The target is DNA polymerase III subunit beta from Chromatiaceae.

Target sequence: MGAAMTPDSLTLDAARRFLDTVASLYPFRQAWLFGSRARGDARPDSDLDIALLLKGPRGAFIPAKLALDDLAYDVLLETGIHIQPLPLWQDDWDLPETFPNPALIAAIRREGVPL

Starting minibinder: MKIRRLLRYYLRLLRKVVRILRKNFEEFREDIRENPSDAEELIKMFLRHLRRVLRRVEDFVEKFIREIEEEEKR

Folding the sequences together gives this model.
Amino acid sequence: MGAAMTPDSLTLDAARRFLDTVASLYPFRQAWLFGSRARGDARPDSDLDIALLLKGPRGAFIPAKLALDDLAYDVLLETGIHIQPLPLWQDDWDLPETFPNPALIAAIRREGVPL
Amino acid sequence: MKIRRLLRYYLRLLRKVVRILRKNFEEFREDIRENPSDAEELIKMFLRHLRRVLRRVEDFVEKFIREIEEEEKR
Repeated sequence: MGAAMTPDSLTLDAARRFLDTVASLYPFRQAWLFGSRARGDARPDSDLDIALLLKGPRGAFIPAKLALDDLAYDVLLETGIHIQPLPLWQDDWDLPETFPNPALIAAIRREGVPL
Repeated sequence: MKIRRLLRYYLRLLRKVVRILRKNFEEFREDIRENPSDAEELIKMFLRHLRRVLRRVEDFVEKFIREIEEEEKR
């Protein structure tokens, strides 16, 4: 984890739990912390925004989001930390103008902290 | 003293779960607006997701009850 954007140990544990479980179900190339926690302006109760660059060809966003949300609820109940996952595929990353919110991809590229 | 702390923590967490579920439902509604041709199938997927969340909450409540009962024995 990057020192400049150092969440407390409870938050890091939540992210680790989430990513370990995701890896067994949805192989990913890279994960980033983004949003207010990556910028350093998070509130104490802010979500942990995690972008996941999933392997393979572009899948269906809503089914992937719902599956990741299932896992985020497990982490919430175990740790009290809410993870807000964002599934991405290589095309979203390479061609952000095709993503519904291209500014979000730009923000992850600019501010994202590799996990 | 520990039982009171456990009750406060678990009730606060359950309240947070409800708030997050409402937020996620609103985000789902927005996502479906962007994909109107598949709305029926996407709604079914969300209902199955909701069922999975409710089962997780049920399991959590059962654990909570067991923890309280164990603390009462100490």

All structures and outcomes here are computed rather than measured, with each edit judged by comparing predicted interfaces.

Problem: L21, on the binder's first helix, only grazes the target's Y73. What does L21R do?

Solution: The variant is predicted to bind far worse. Arginine packs against Y73 and hydrogen-bonds to it, but the binder's V17, E27 and F28 lose contacts. Fitting in a long, charged side chain probably disturbs the surrounding interface.

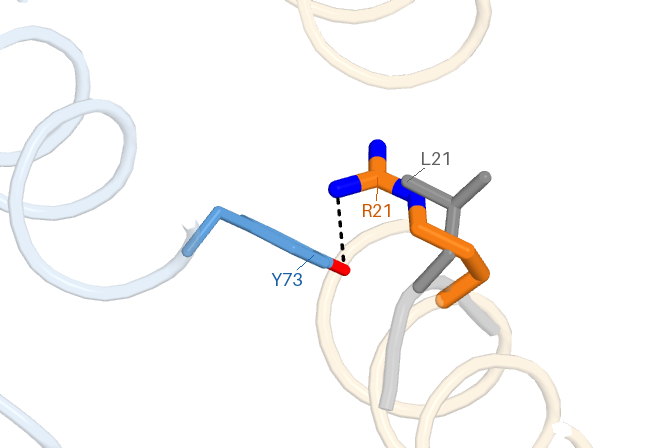
L21R beside target Y73, with the old side chain gray, the new one orange and target residues blue. In every panel, a dashed line is a polar contact in that particular model; the description keeps to bonds found in a majority of the models.

Problem: Y9, early in the first helix, brushes the target's G80. Does removing its hydroxyl with Y9F matter?

Solution: Yes, predicted binding is worse. Phenylalanine finds no lasting target contact, although the binder's L42 gains one with the target's P63. These small changes do not explain the loss.

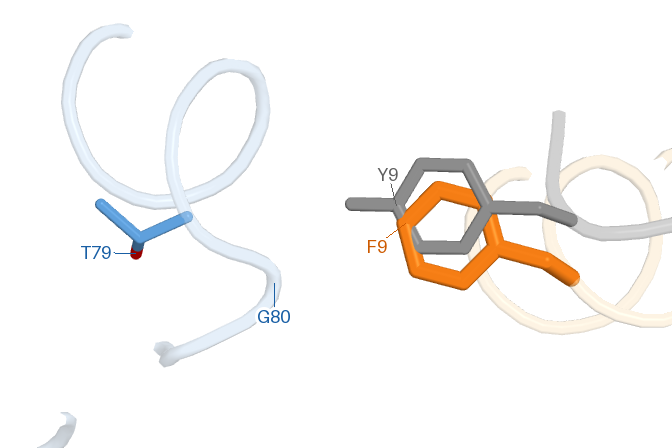
Y9F near target T79 and G80.

Problem: On the second helix, R56 lies against the target's D70 and D74, hydrogen-bonding to the D70 backbone and forming a salt bridge with D74. How does R56K fare?

Solution: It is predicted to bind better, and R56K enters the parent sequence, the best design so far. Lysine keeps the packing and salt bridge with D74 while letting go of D70 in this model. Its smaller charged group may fit this acidic patch more easily.

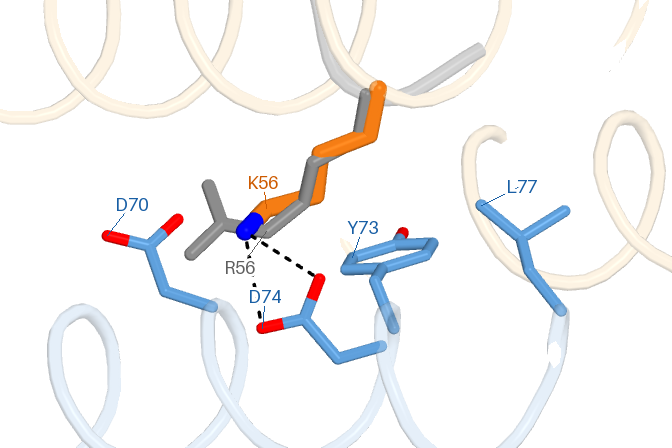
R56K with target D70, Y73, D74 and L77.

Problem: F28, on the first helix, rests on the target's I62. What follows from the smaller side chain of F28L?

Solution: This step is predicted to bind far worse. Leucine has no stable target contact, and despite new contacts elsewhere, the binder's L13, V17 and I20 all come off the target's L76. The ring's bulk may help seat the helix.

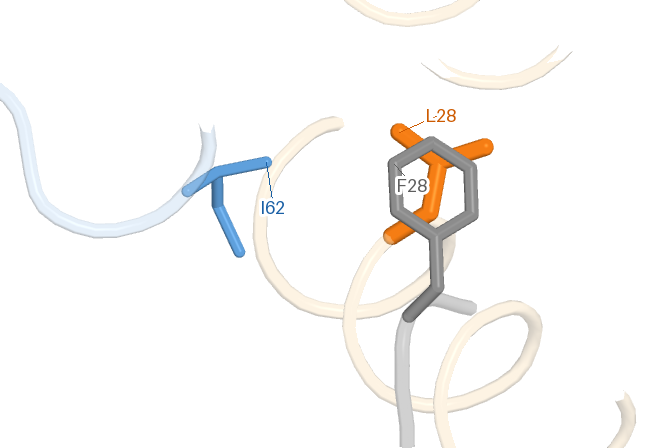
F28L beside target I62.

Problem: K23, on the first helix, forms a salt bridge with the target's D47. What happens with K23H?

Solution: Predicted binding is about the same, so the parent sequence stays. Histidine gives up the bridge and only skims the target's Q84, suggesting that this charge pair adds little.

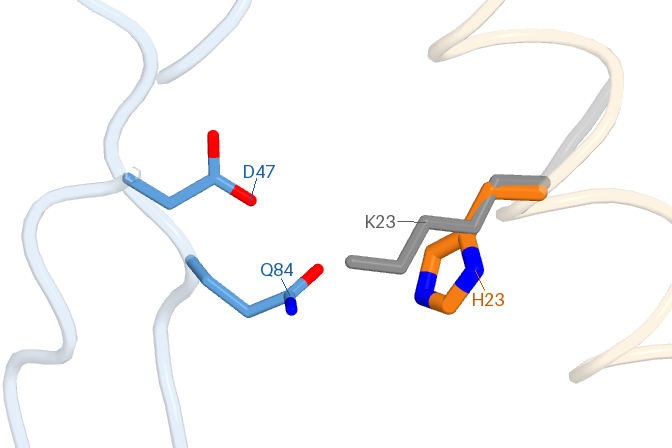
K23H with target D47 and Q84.

Problem: H49, on the second helix, sits against the target's L66, D69, D70 and Y73, with hydrogen bonds to D70 and the L66 backbone. What comes of H49F?

Solution: The design is predicted to bind better, and H49F joins R56K in the parent sequence. Phenylalanine touches the same residues without the hydrogen bonds, so a nonpolar ring seems to suit this site. Adjustments elsewhere may contribute: the binder's L21, K23 and E27 gain polar contacts with the target's Y73, Q84 and K65 respectively, while its V17, F28 and F46 lose packing.

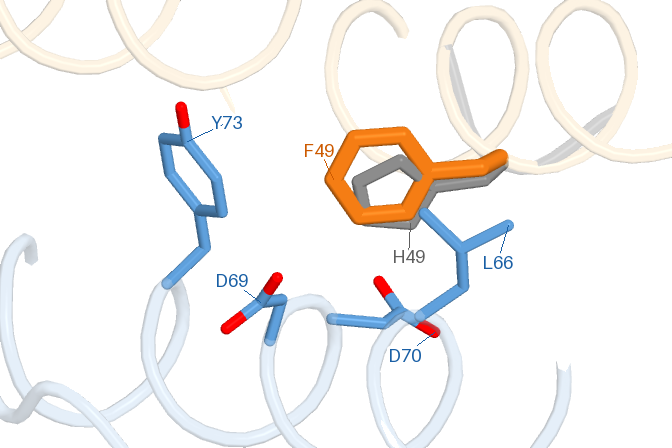
H49F among target L66, D69, D70 and Y73.

Problem: K16, on the first helix, lies along the target's L76 and hydrogen-bonds to the backbone of G80. How does K16W compare?

Solution: Far worse binding is predicted. Tryptophan contacts the target's Y73, L76 and H82, but the bond to G80 is gone. The broad ring probably cannot replace a flexible chain whose polar tip reaches that backbone.

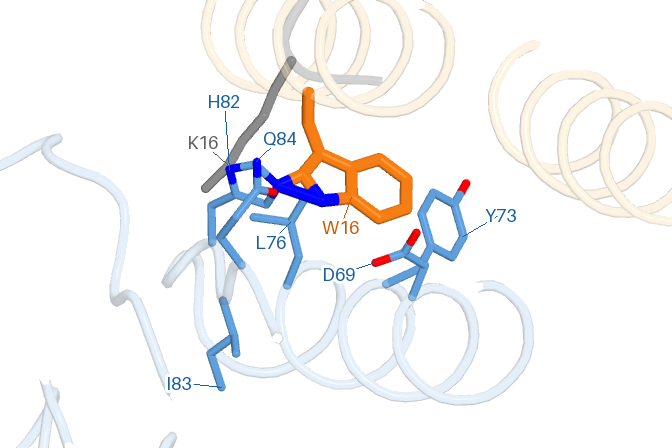
K16W, with the old binder laid onto the new pose, near target Y73, L76 and H82.

Problem: The binder's K23 now bonds to the target's Q84 as well as pairing with D47. What does reversing its charge with K23E do?

Solution: The prediction hardly moves, and lysine stays. Glutamate loses both interactions and puts a negative charge near D47. As with histidine, the position appears to matter little.

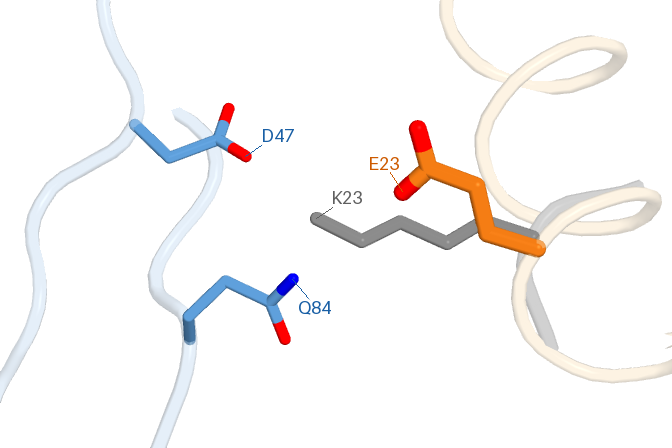
K23E with target D47 and Q84.

Problem: The binder's F49 nestles against the target's L66, D69, D70 and Y73. What if F49Y adds a hydroxyl?

Solution: This variant is predicted to bind worse. Tyrosine keeps the other contacts but loses Y73, and the binder's E27 loses its salt bridge to the target's K65. The hydroxyl probably nudges the ring out of place, in keeping with a preference for a nonpolar ring.

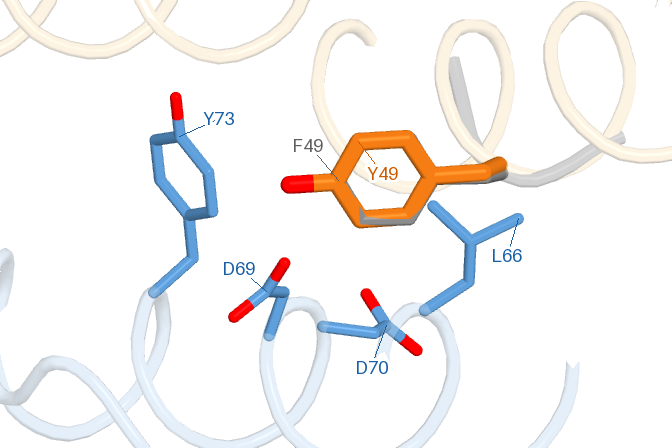
F49Y among target L66, D69, D70 and Y73.

Problem: The binder's L21 now packs against the target's Y73 and hydrogen-bonds to it through its own backbone. Where does L21K lead?

Solution: It is predicted to bind far worse. No reliable pose emerges, so new contacts cannot be read. Taken with arginine, the result suggests that a long, positive side chain is poorly tolerated here.

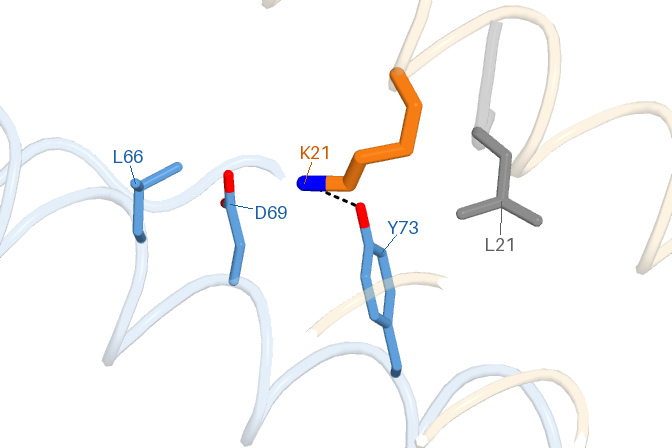
L21K with target L66, D69 and Y73.

Problem: The binder's Y9 lightly touches the target's T79 and G80. What does Y9R change?

Solution: Predicted binding stays level, and the edit is not kept. Arginine makes no persistent target contact. Neither did phenylalanine, which fared worse in an earlier parent sequence, so contacts do not explain the difference.

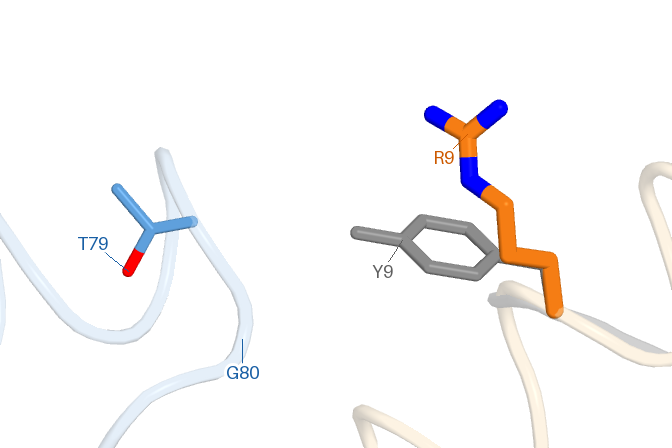
Y9R near target T79 and G80.

Problem: E27, on the first helix, pairs with the target's K65 but also sits near the negative D69. What is the effect of shortening it with E27D?

Solution: The variant is predicted to bind about as well, and glutamate remains. Aspartate holds no regular contact with the target, so losing an attraction and a repulsion together may roughly cancel.

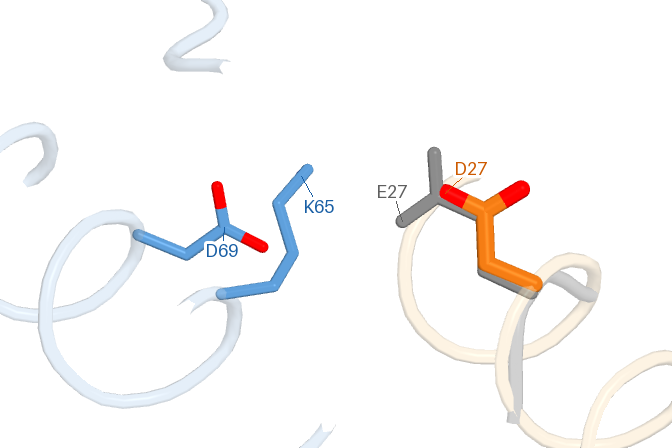
E27D with target K65 and D69.

Problem: F60, on the second helix, leans on the target's L77. How does the more polar ring of F60H do?

Solution: Little changes in predicted binding, and phenylalanine is retained. Histidine still packs against L77 and adds a hydrogen bond to its backbone. That bond may only repay the cost of taking a polar ring out of water.

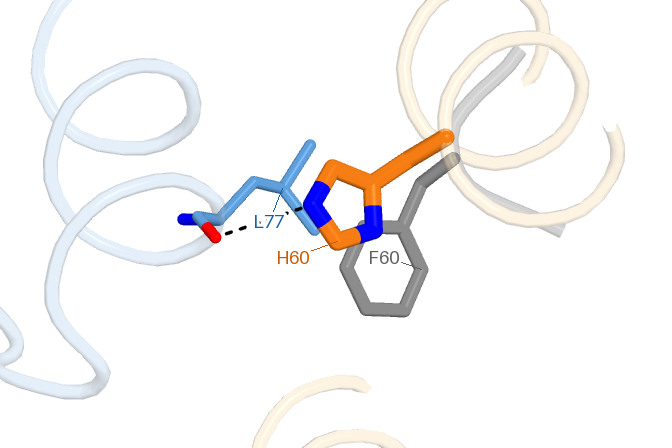
F60H beside target L77.

Problem: M45, on the second helix, touches the target's P63. Does the branched side chain of M45I make a difference?

Solution: Not appreciably in the prediction, so the parent sequence stands. Isoleucine keeps the P63 contact, while the binder's V17 and F46 regain the target's L76 and L66. Either hydrophobic side chain seems adequate.

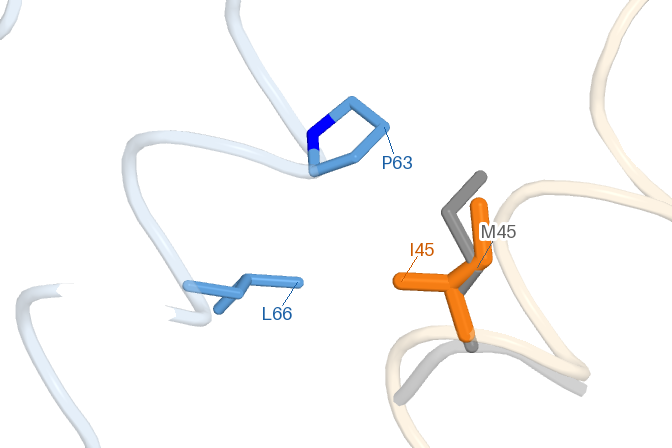
M45I with target P63 and L66.

Problem: In the current parent sequence, K56 forms salt bridges with the target's D70 and D74 and bonds to the D70 backbone. What does K56Y bring?

Solution: This step is predicted to bind far worse. Tyrosine packs and hydrogen-bonds with the target's D70 and Y73, but the bridges vanish and the pose shifts. The binder's I20 and L21 lose contacts, and its D59 approaches the target's like-charged D74. This acidic patch probably needs a positive partner.

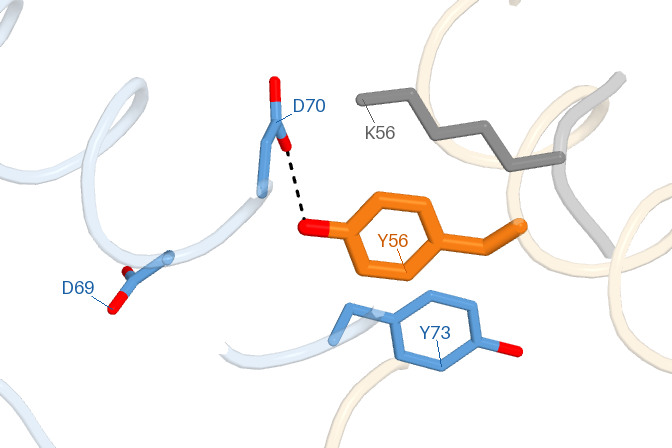
K56Y, with the old binder laid onto the new pose, near target D69, D70 and Y73.

Problem: N24, on the first helix, both packs against and hydrogen-bonds to the target's Y73. What about the larger N24Y?

Solution: Binding is predicted to be far worse. Tyrosine contacts the target's D69 and Y73 and bonds to the D69 backbone, but Y73 loses its hydrogen bonds to binder positions 21 and 24. The extra bulk likely disrupts that close polar fit.

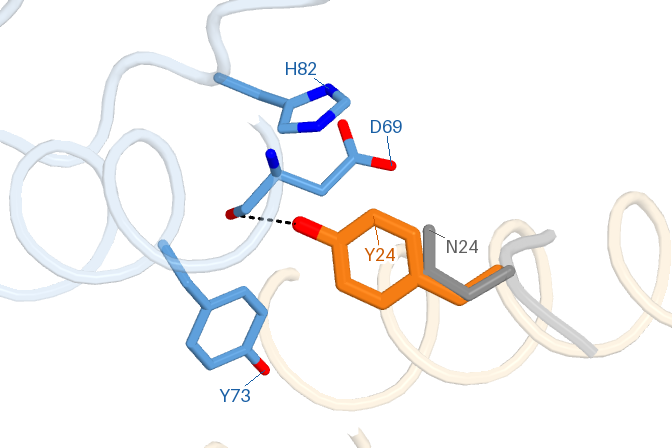
N24Y with target D69, Y73 and H82.

The best design overall carries H49F/R56K and is predicted to bind better than the start, with a confidently modelled interface.

Final sequence: MKIRRLLRYYLRLLRKVVRILRKNFEEFREDIRENPSDAEELIKMFLRFLRRVLRKVEDFVEKFIREIEEEEKR

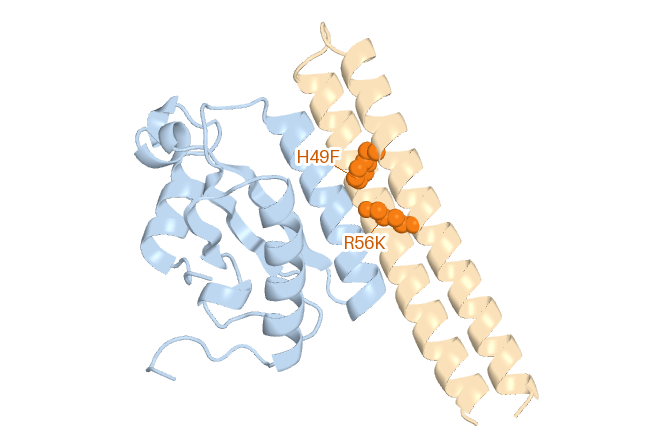
The final complex, with the target pale blue, the binder pale orange and the H49F/R56K side chains as orange spheres.

The predictions favor a binder that surrounds the target's Y73 with leucine at 21, a small polar asparagine at 24 and a nonpolar phenylalanine at 49. They favor a positive charge at binder position 56, lysine over arginine, facing the target's D70 and D74. They also favor keeping the binder's K16, which reaches the target's G80 backbone, and its F28, although that ring was tested only before it lost its direct contact. The binder's L13, I20, D31, L42, R52 and V53 make further contacts but were never varied.

Binder positions 23, 27, 45 and 60 tolerate the replacements tried, while position 9 accepts arginine but not phenylalanine. For predicted binding, the things to avoid are a positive charge at 21, bulky aromatics at 16, 24 or 56, a smaller leucine at 28 and a hydroxyl on the ring at 49.